Client: What surface of the target does this nanobody cover?

Consultant: A mostly helical face, with nonpolar patches among charged and polar side chains, plus a loop near the N-terminus. The target is an RNA polymerase sigma factor 70 region 4 type 2 domain-containing protein from Planctomycetota, or possibly one domain of it.

Client: The target sequence is: MNFEAKEGFAGTDAAEQKYKTLKMAIVSLTPFDRNVLQLRWADNLSRHETASVLSRDPASVLAAENRLRSWMRERIKVAELALI

The starting nanobody is: QVQLQESGGGLVQAGGSLRLSCAASRSISFLIALNWYRQPPGMQRELVATIFPDGETEYADSVKGRFTISRDRARNTVYLQMNSLKPEDTGVYYCNAERLHVPSLSKEDYWGQGTQVTVSS

Modelled complex:
Amino acid sequence: MNFEAKEGFAGTDAAEQKYKTLKMAIVSLTPFDRNVLQLRWADNLSRHETASVLSRDPASVLAAENRLRSWMRERIKVAELALI
Amino acid sequence: QVQLQESGGGLVQAGGSLRLSCAASRSISFLIALNWYRQPPGMQRELVATIFPDGETEYADSVKGRFTISRDRARNTVYLQMNSLKPEDTGVYYCNAERLHVPSLSKEDYWGQGTQVTVSS
């Protein structure tokens, strides 16, 4: 099975709208904060594992986690809740 | 990485029913949609049914009223109940998950290996 995406495998219009909505909610995060969100919440890595993967200090990851918790509080109804 | 595995395909007489299952190896974060596609012999792969995280569903016109997509979140499994099968429903059925890859903001697709459905007249 070749999993290369071709134009004939695009999802529904509704799926495209949900993708755009989620993208808009996340675009406000810095690249670093997006990486932390993925590794800590989606991939369930620990703070120290996340810091190691990103080649950063665990304190920087903790700071990102605090920003993400604030961001989630304000946006949970828009992106995260609808997709989890 | 998420792996998808389809099962439940086989040979069935026209008018019969089959239930396909698609098991995910883990839950899928930032899920956009879960889909069933099919590829009839010698033809392009086509979308059959979609279920969204909120439970809304969509179907191709050719299967509407005969096929039902559903999801068991606890088992990380999506199903396709196929009733009133016709020979034109013959093909390889694929499970597909669409999700957001947060760091890149890109859509990612995961595909199963496929399961053969053959409907004889």

How are the mutants judged?

Consultant: Structures and outcomes alike are computed, with a prediction model's rating of the interface, rather than an experiment, settling each comparison with the current lead. Numbering is sequential along each chain and follows no antibody scheme.

Client: What happens with arginine 26 to asparagine, isoleucine 32 to leucine and proline 103 to isoleucine in the binder?

Consultant: This mutant underperforms in silico. Position 26 loses its hydrogen bond to the backbone of target Ala42, and Leu32 keeps target Tyr19 but loses Ala15. Ile103 adds target Arg34 to Asn35 and Gln38. The pose also shifts, and no single mutation can be blamed.

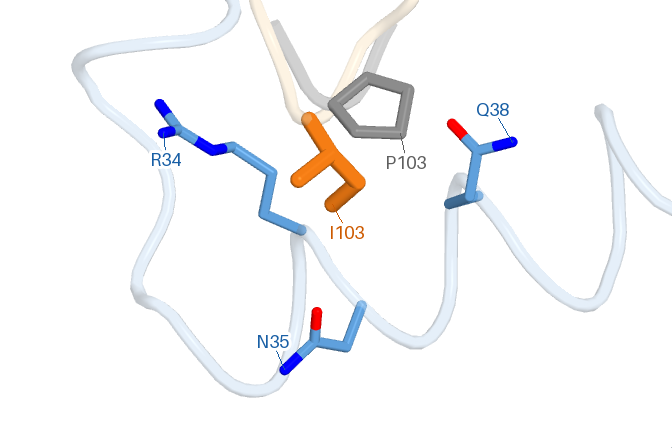
Proline 103 to isoleucine beside target Arg34, Asn35 and Gln38, with the old side chain gray, the new one orange and target residues blue. These views use one predicted model apiece and draw its polar contacts as dashes; the text counts only contacts that most of the models share.

Client: And leucine 31 to aspartate?

Consultant: It is predicted to bind much more weakly. Leu31, in CDR1, has no consistent target contact, yet the mutant cannot be placed reliably. Lost contacts don't explain that; perhaps a charge is poorly tolerated near nonpolar surface, or the loop changes shape.

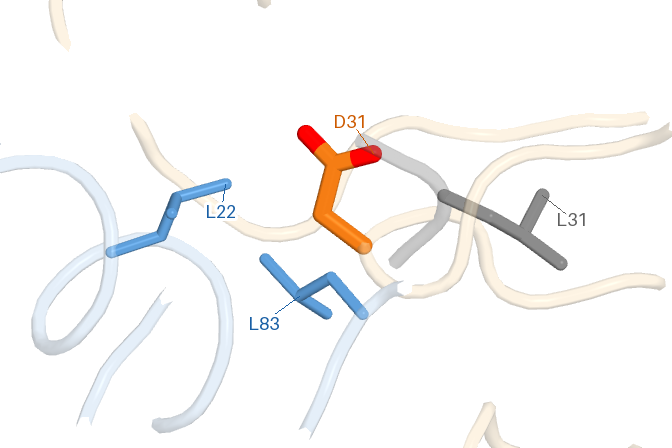
Leucine 31 to aspartate, overlaid on the current lead's pose, with target Leu22 and Leu83.

Client: What about proline 103 to glutamine?

Consultant: The predicted effect is neutral. This CDR3 residue still rests against target Gln38, and its amide now hydrogen-bonds to Asn35. That brings no net advantage, so proline stays.

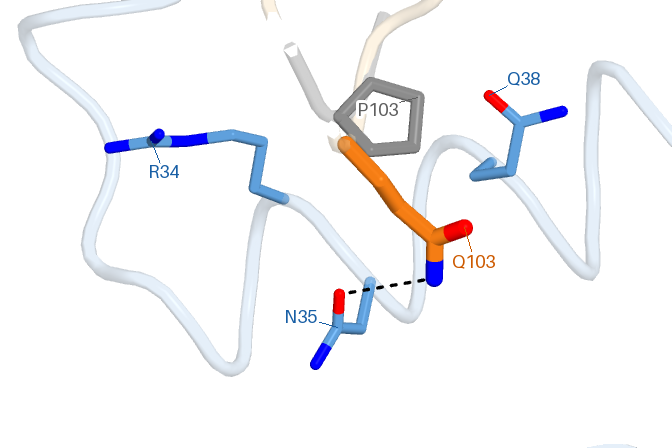
Proline 103 to glutamine near target Arg34, Asn35 and Gln38.

Client: How do arginine 26 to methionine, isoleucine 32 to valine and leucine 100 to proline fare together?

Consultant: They are predicted to be very harmful, and no dependable pose emerges. In the current lead, CDR3's Leu100 lies against target Tyr19, Leu22 and Ile26. Proline could remove that packing and distort the loop, though the other mutations may contribute.

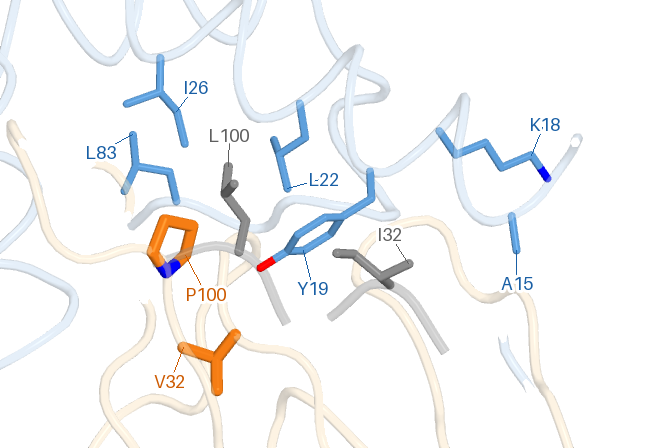
Leucine 100 to proline and isoleucine 32 to valine, with target Ala15, Tyr19, Leu22 and Ile26.

Client: And phenylalanine 30 to leucine, phenylalanine 52 to histidine and aspartate 54 to serine?

Consultant: That mutant is far inferior by the score, and its placement is uncertain. Before mutation, Phe30 touches target Leu37 and Ala42, Phe52 covers target Ala14, Ala15 and Lys18, and Asp54 forms a salt bridge with that lysine. Altering nonpolar packing while removing the charge pair may be too much at once.

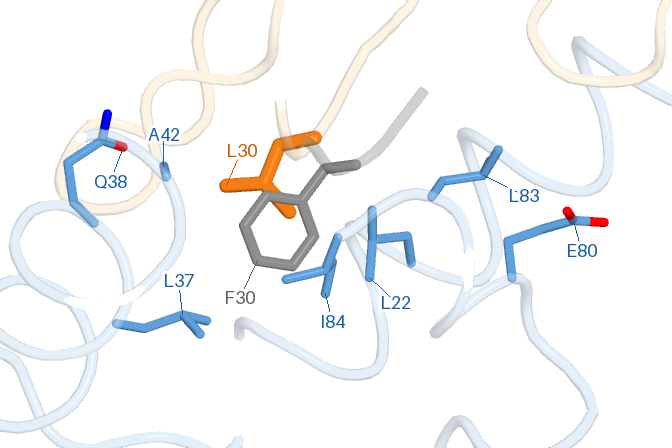
Phenylalanine 30 to leucine among target Leu22, Leu37, Ala42 and Leu83.

Client: What of phenylalanine 30 to methionine, phenylalanine 52 to tryptophan and proline 103 to alanine?

Consultant: The predicted effect is negative. In a shifted pose, Met30 moves to target Leu22, Ile26 and Leu81, Trp52 keeps the old ring's partners, and Ala103 holds target Gln38 but not Asn35. Binder Leu105 also loses target Lys23. The individual effects can't be separated.

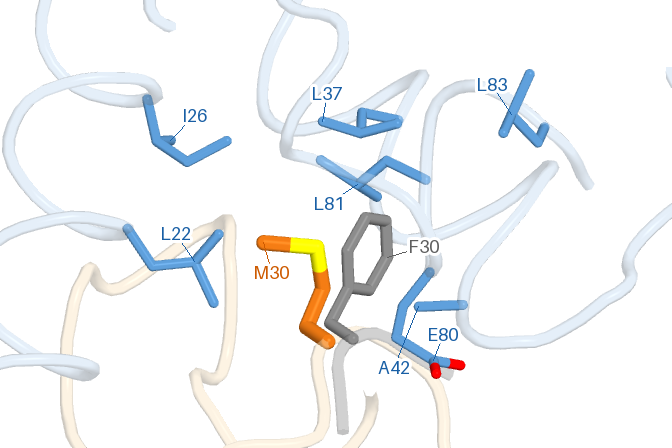
Phenylalanine 30 to methionine with target Leu22, Ile26, Leu37 and Leu81.

Client: Leucine 100 to serine, by itself?

Consultant: It underperforms badly in silico, leaving no trustworthy pose. Small, polar serine presumably cannot cover the hydrophobic patch of target Tyr19, Leu22 and Ile26. The starting nanobody remains the current lead.

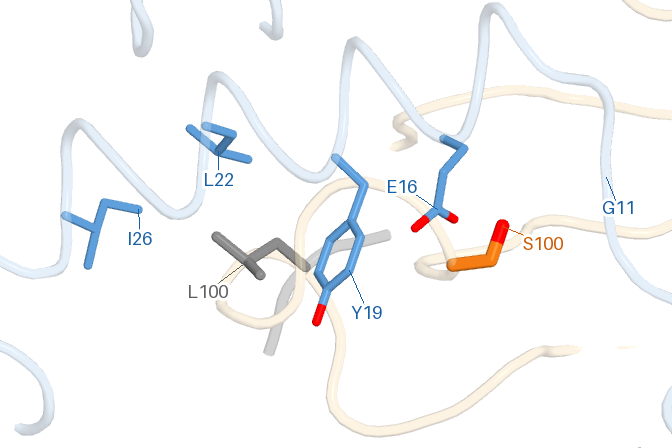
Leucine 100 to serine, overlaid on the current lead's pose, with target Tyr19, Leu22 and Ile26.

Client: Leucine 100 to isoleucine?

Consultant: This mutant is predicted to bind more tightly and becomes the current lead. Ile100 keeps leucine's partners and adds target Lys23, suggesting that branching nearer the backbone fits this helix better. Elsewhere, binder Lys107 gains a salt bridge with target Glu16, while binder Glu58 loses target Thr12.

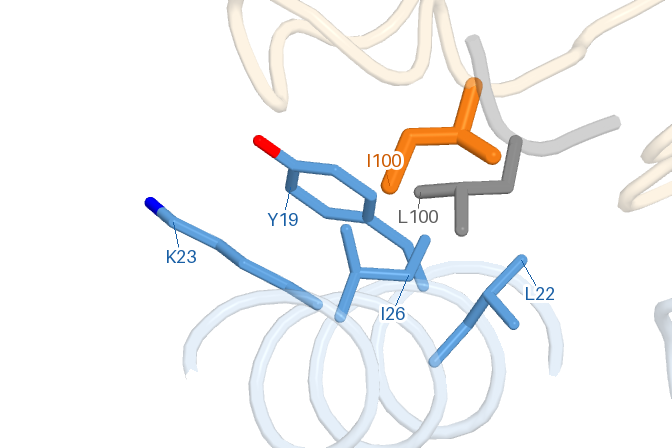
Leucine 100 to isoleucine against target Tyr19, Leu22, Lys23 and Ile26.

Client: What does glutamate 58 to phenylalanine do?

Consultant: It is about level by the score, so it isn't kept. Glu58, in CDR2, only grazes target Ala14, whereas the ring lies against Phe9, Ala10, Gly11 and Ala14. Broader contact alone need not improve a design.

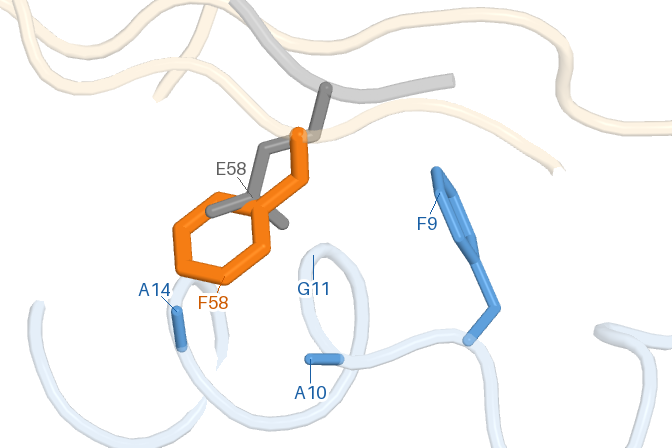
Glutamate 58 to phenylalanine near target Phe9, Ala10, Gly11 and Ala14.

Client: And proline 53 to alanine?

Consultant: It is predicted to be harmless, without any gain. Alanine settles against target Leu81, which proline only brushes. Proline's rigidity seems dispensable here, but the current lead is unchanged.

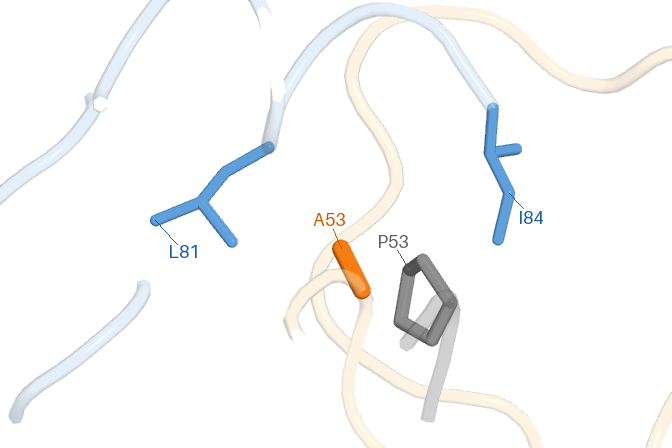
Proline 53 to alanine beside target Leu81 and Ile84.

Client: How about phenylalanine 30 to methionine alone?

Consultant: Predicted binding hardly changes, and Phe30 stays. Methionine retains target Leu37 and trades Ala42 and Leu83 for Leu81. A flexible hydrophobic chain can apparently stand in for the ring.

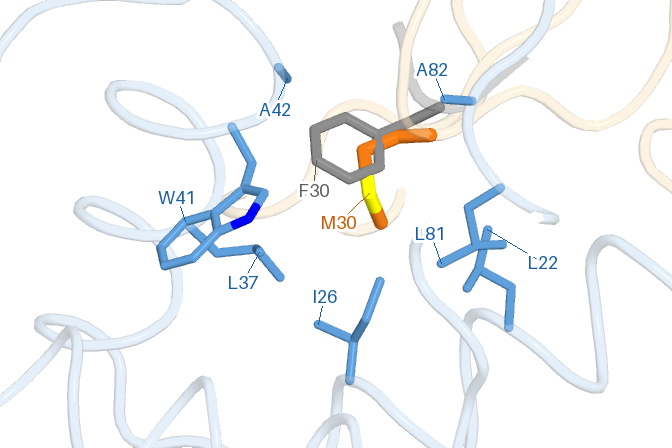
Phenylalanine 30 to methionine among target Leu37, Trp41, Ala42 and Leu81.

Client: Threonine 50 to glutamate?

Consultant: The mutant ties with the current lead in silico and is set aside. Thr50 has no lasting target contact, and glutamate merely skims target Gly11, Thr12 and Ala15, none of which offers a complementary charge.

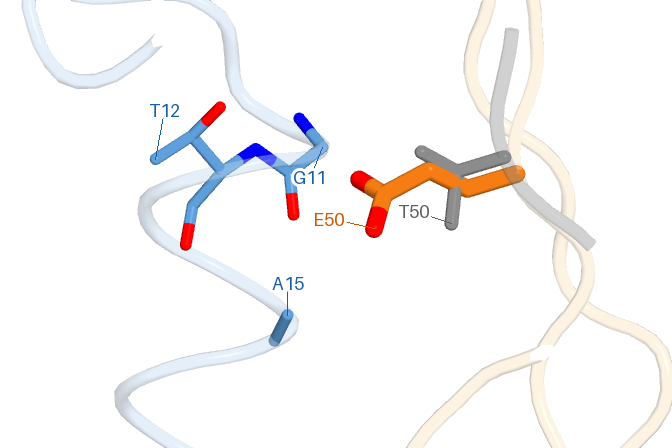
Threonine 50 to glutamate near target Gly11, Thr12 and Ala15.

Client: Glutamate 58 to asparagine?

Consultant: The predicted effect is negligible, so glutamate remains. The shorter, neutral side chain gives up a faint touch on target Ala14, suggesting that the charge here contributes little.

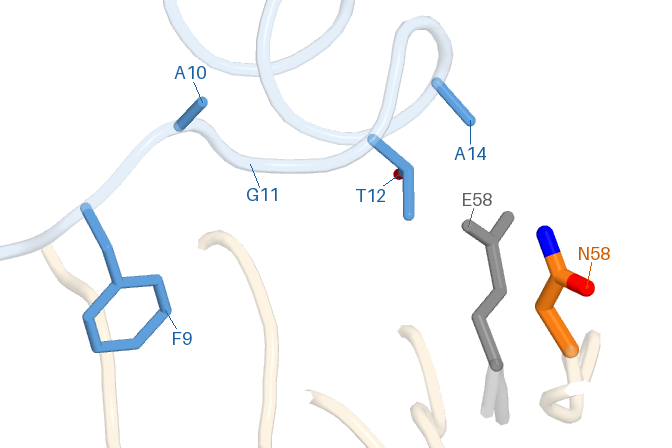
Glutamate 58 to asparagine with target Phe9, Thr12 and Ala14.

Client: What happens with phenylalanine 52 to leucine?

Consultant: It outperforms the current lead in silico and is carried forward. Leu52 keeps target Ala14 but lets go of Ala15 and Lys18. Binder Pro53 now meets that lysine, and binder Arg99 forms a salt bridge with target Asp43. The smaller side chain may let other residues settle better.

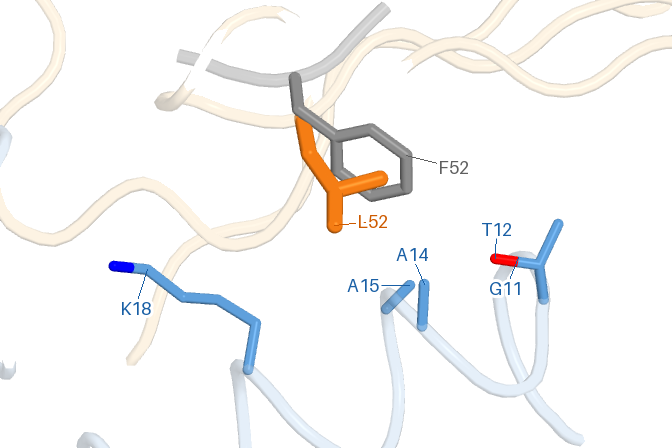
Phenylalanine 52 to leucine beside target Ala14, Ala15 and Lys18.

Client: And isoleucine 100 back to leucine?

Consultant: The reversal is predicted to be harmful, so Ile100 stays. Position 100 loses target Lys23, although binder Leu105 picks up target Arg34. Since these side chains are isomers, shape is the likely difference.

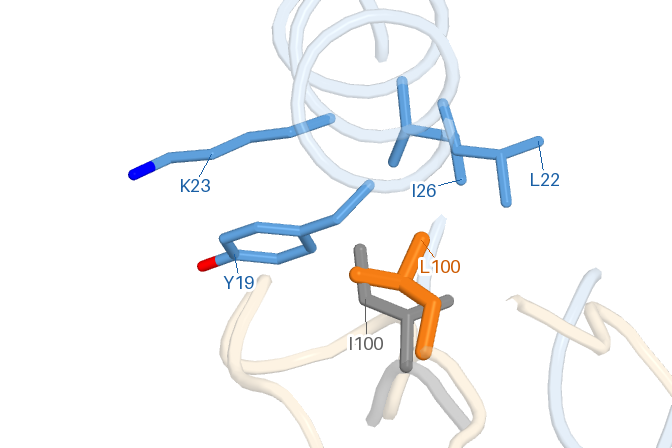
Isoleucine 100 to leucine against target Tyr19, Leu22, Lys23 and Ile26.

Client: What about glutamate 58 to phenylalanine with Leu52 present?

Consultant: It is neither superior nor inferior by the score, and isn't adopted. Contact with target Thr12 gives way to Phe9, Ala10, Gly11 and Ala14, apparently an even trade.

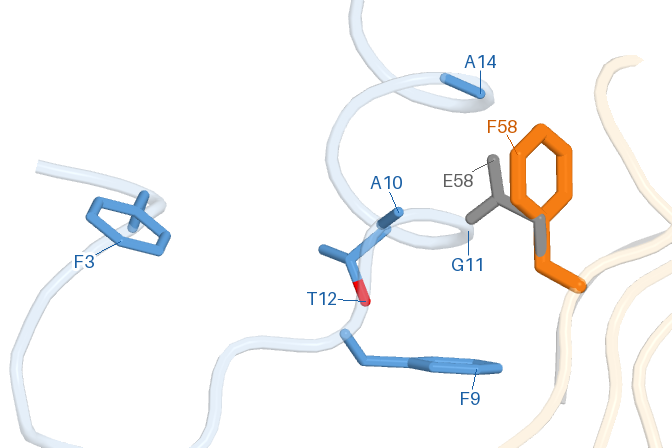
Glutamate 58 to phenylalanine with target Phe9, Ala10, Gly11, Thr12 and Ala14.

Client: Aspartate 109 to glutamine?

Consultant: Expected binding is about the same, and aspartate stays. Asp109 has no regular partner on the target, and glutamine just reaches target Phe9, so this CDR3 position looks peripheral.

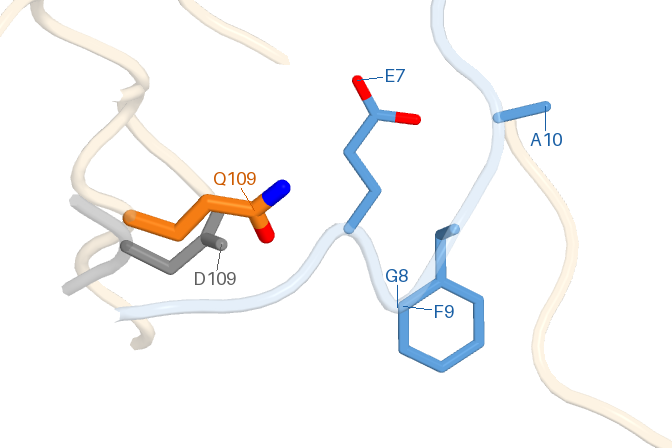
Aspartate 109 to glutamine near target Glu7, Gly8, Phe9 and Ala10.

Client: And glutamate 58 to phenylalanine, valine 102 to alanine and proline 103 to valine together?

Consultant: The predicted effect is positive, making this the current lead. Phe58 leaves target Thr12 for Ala10, Gly11 and Ala14. Ala102 keeps target Ile26, Leu37 and a backbone hydrogen bond to Gln38, while its packing moves from Arg34 to Gln38. Val103 touches target Asn35 and Gln38, as proline does.

The pose shifts, breaking the links from binder Arg26 to target Ala42 and from binder Arg99 to target Asp43. Because Phe58 alone is neutral, a reshaped CDR3 may be responsible, but the credit belongs to the combination.

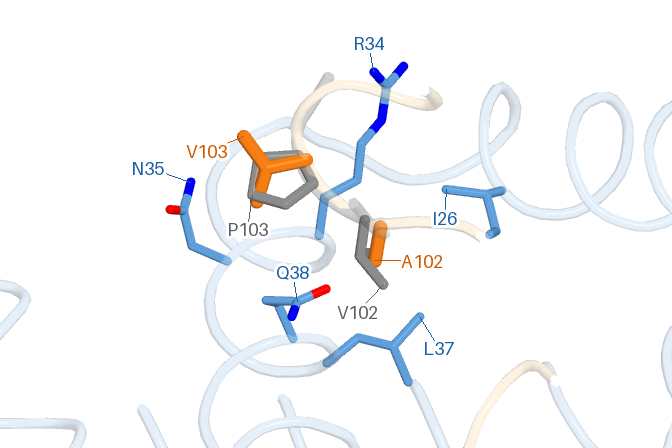
Valine 102 to alanine and proline 103 to valine, with target Ile26, Arg34, Asn35, Leu37 and Gln38.

Client: Which design is best overall?

Consultant: That mutant, which carries Leu52, Phe58, Ile100, Ala102 and Val103. It is far superior to the start by the score, and its interface is predicted with confidence.

Its sequence is: QVQLQESGGGLVQAGGSLRLSCAASRSISFLIALNWYRQPPGMQRELVATILPDGETFYADSVKGRFTISRDRARNTVYLQMNSLKPEDTGVYYCNAERIHAVSLSKEDYWGQGTQVTVSS

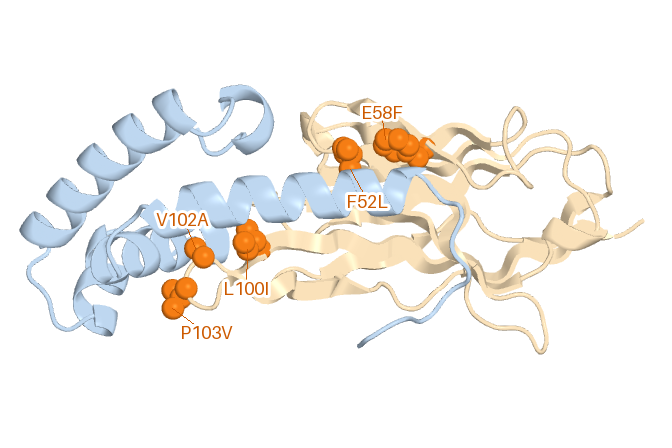
The whole final complex, with the target pale blue, the binder pale orange and side chains that differ from the start as orange spheres.

Client: So what does this target want from a binder?

Consultant: The predictions favor well-fitted hydrophobic side chains along its helices. The clearest case is binder position 100, where isoleucine beats leucine against target Tyr19, Leu22, Lys23 and Ile26. At 52, leucine is preferred to phenylalanine beside target Ala14. Position 30 accepts phenylalanine or methionine against target Leu37. Compact Ala102 and Val103 suit the area around target Gln38, at least alongside Phe58.

Binder Ile32 and Leu105 add packing, and Lys107 pairs with target Glu16, though none is tested alone. Positions 50, 53, 58 and 109 tolerate the single mutations tried. Binder Asp54 ends up near target Glu80, a possible repulsion.

The predictions argue against aspartate at 31 and serine at 100. They also disfavor proline at 100, and changing 30, 52 and 54 together to smaller or more polar side chains, though that evidence comes only from combined mutations.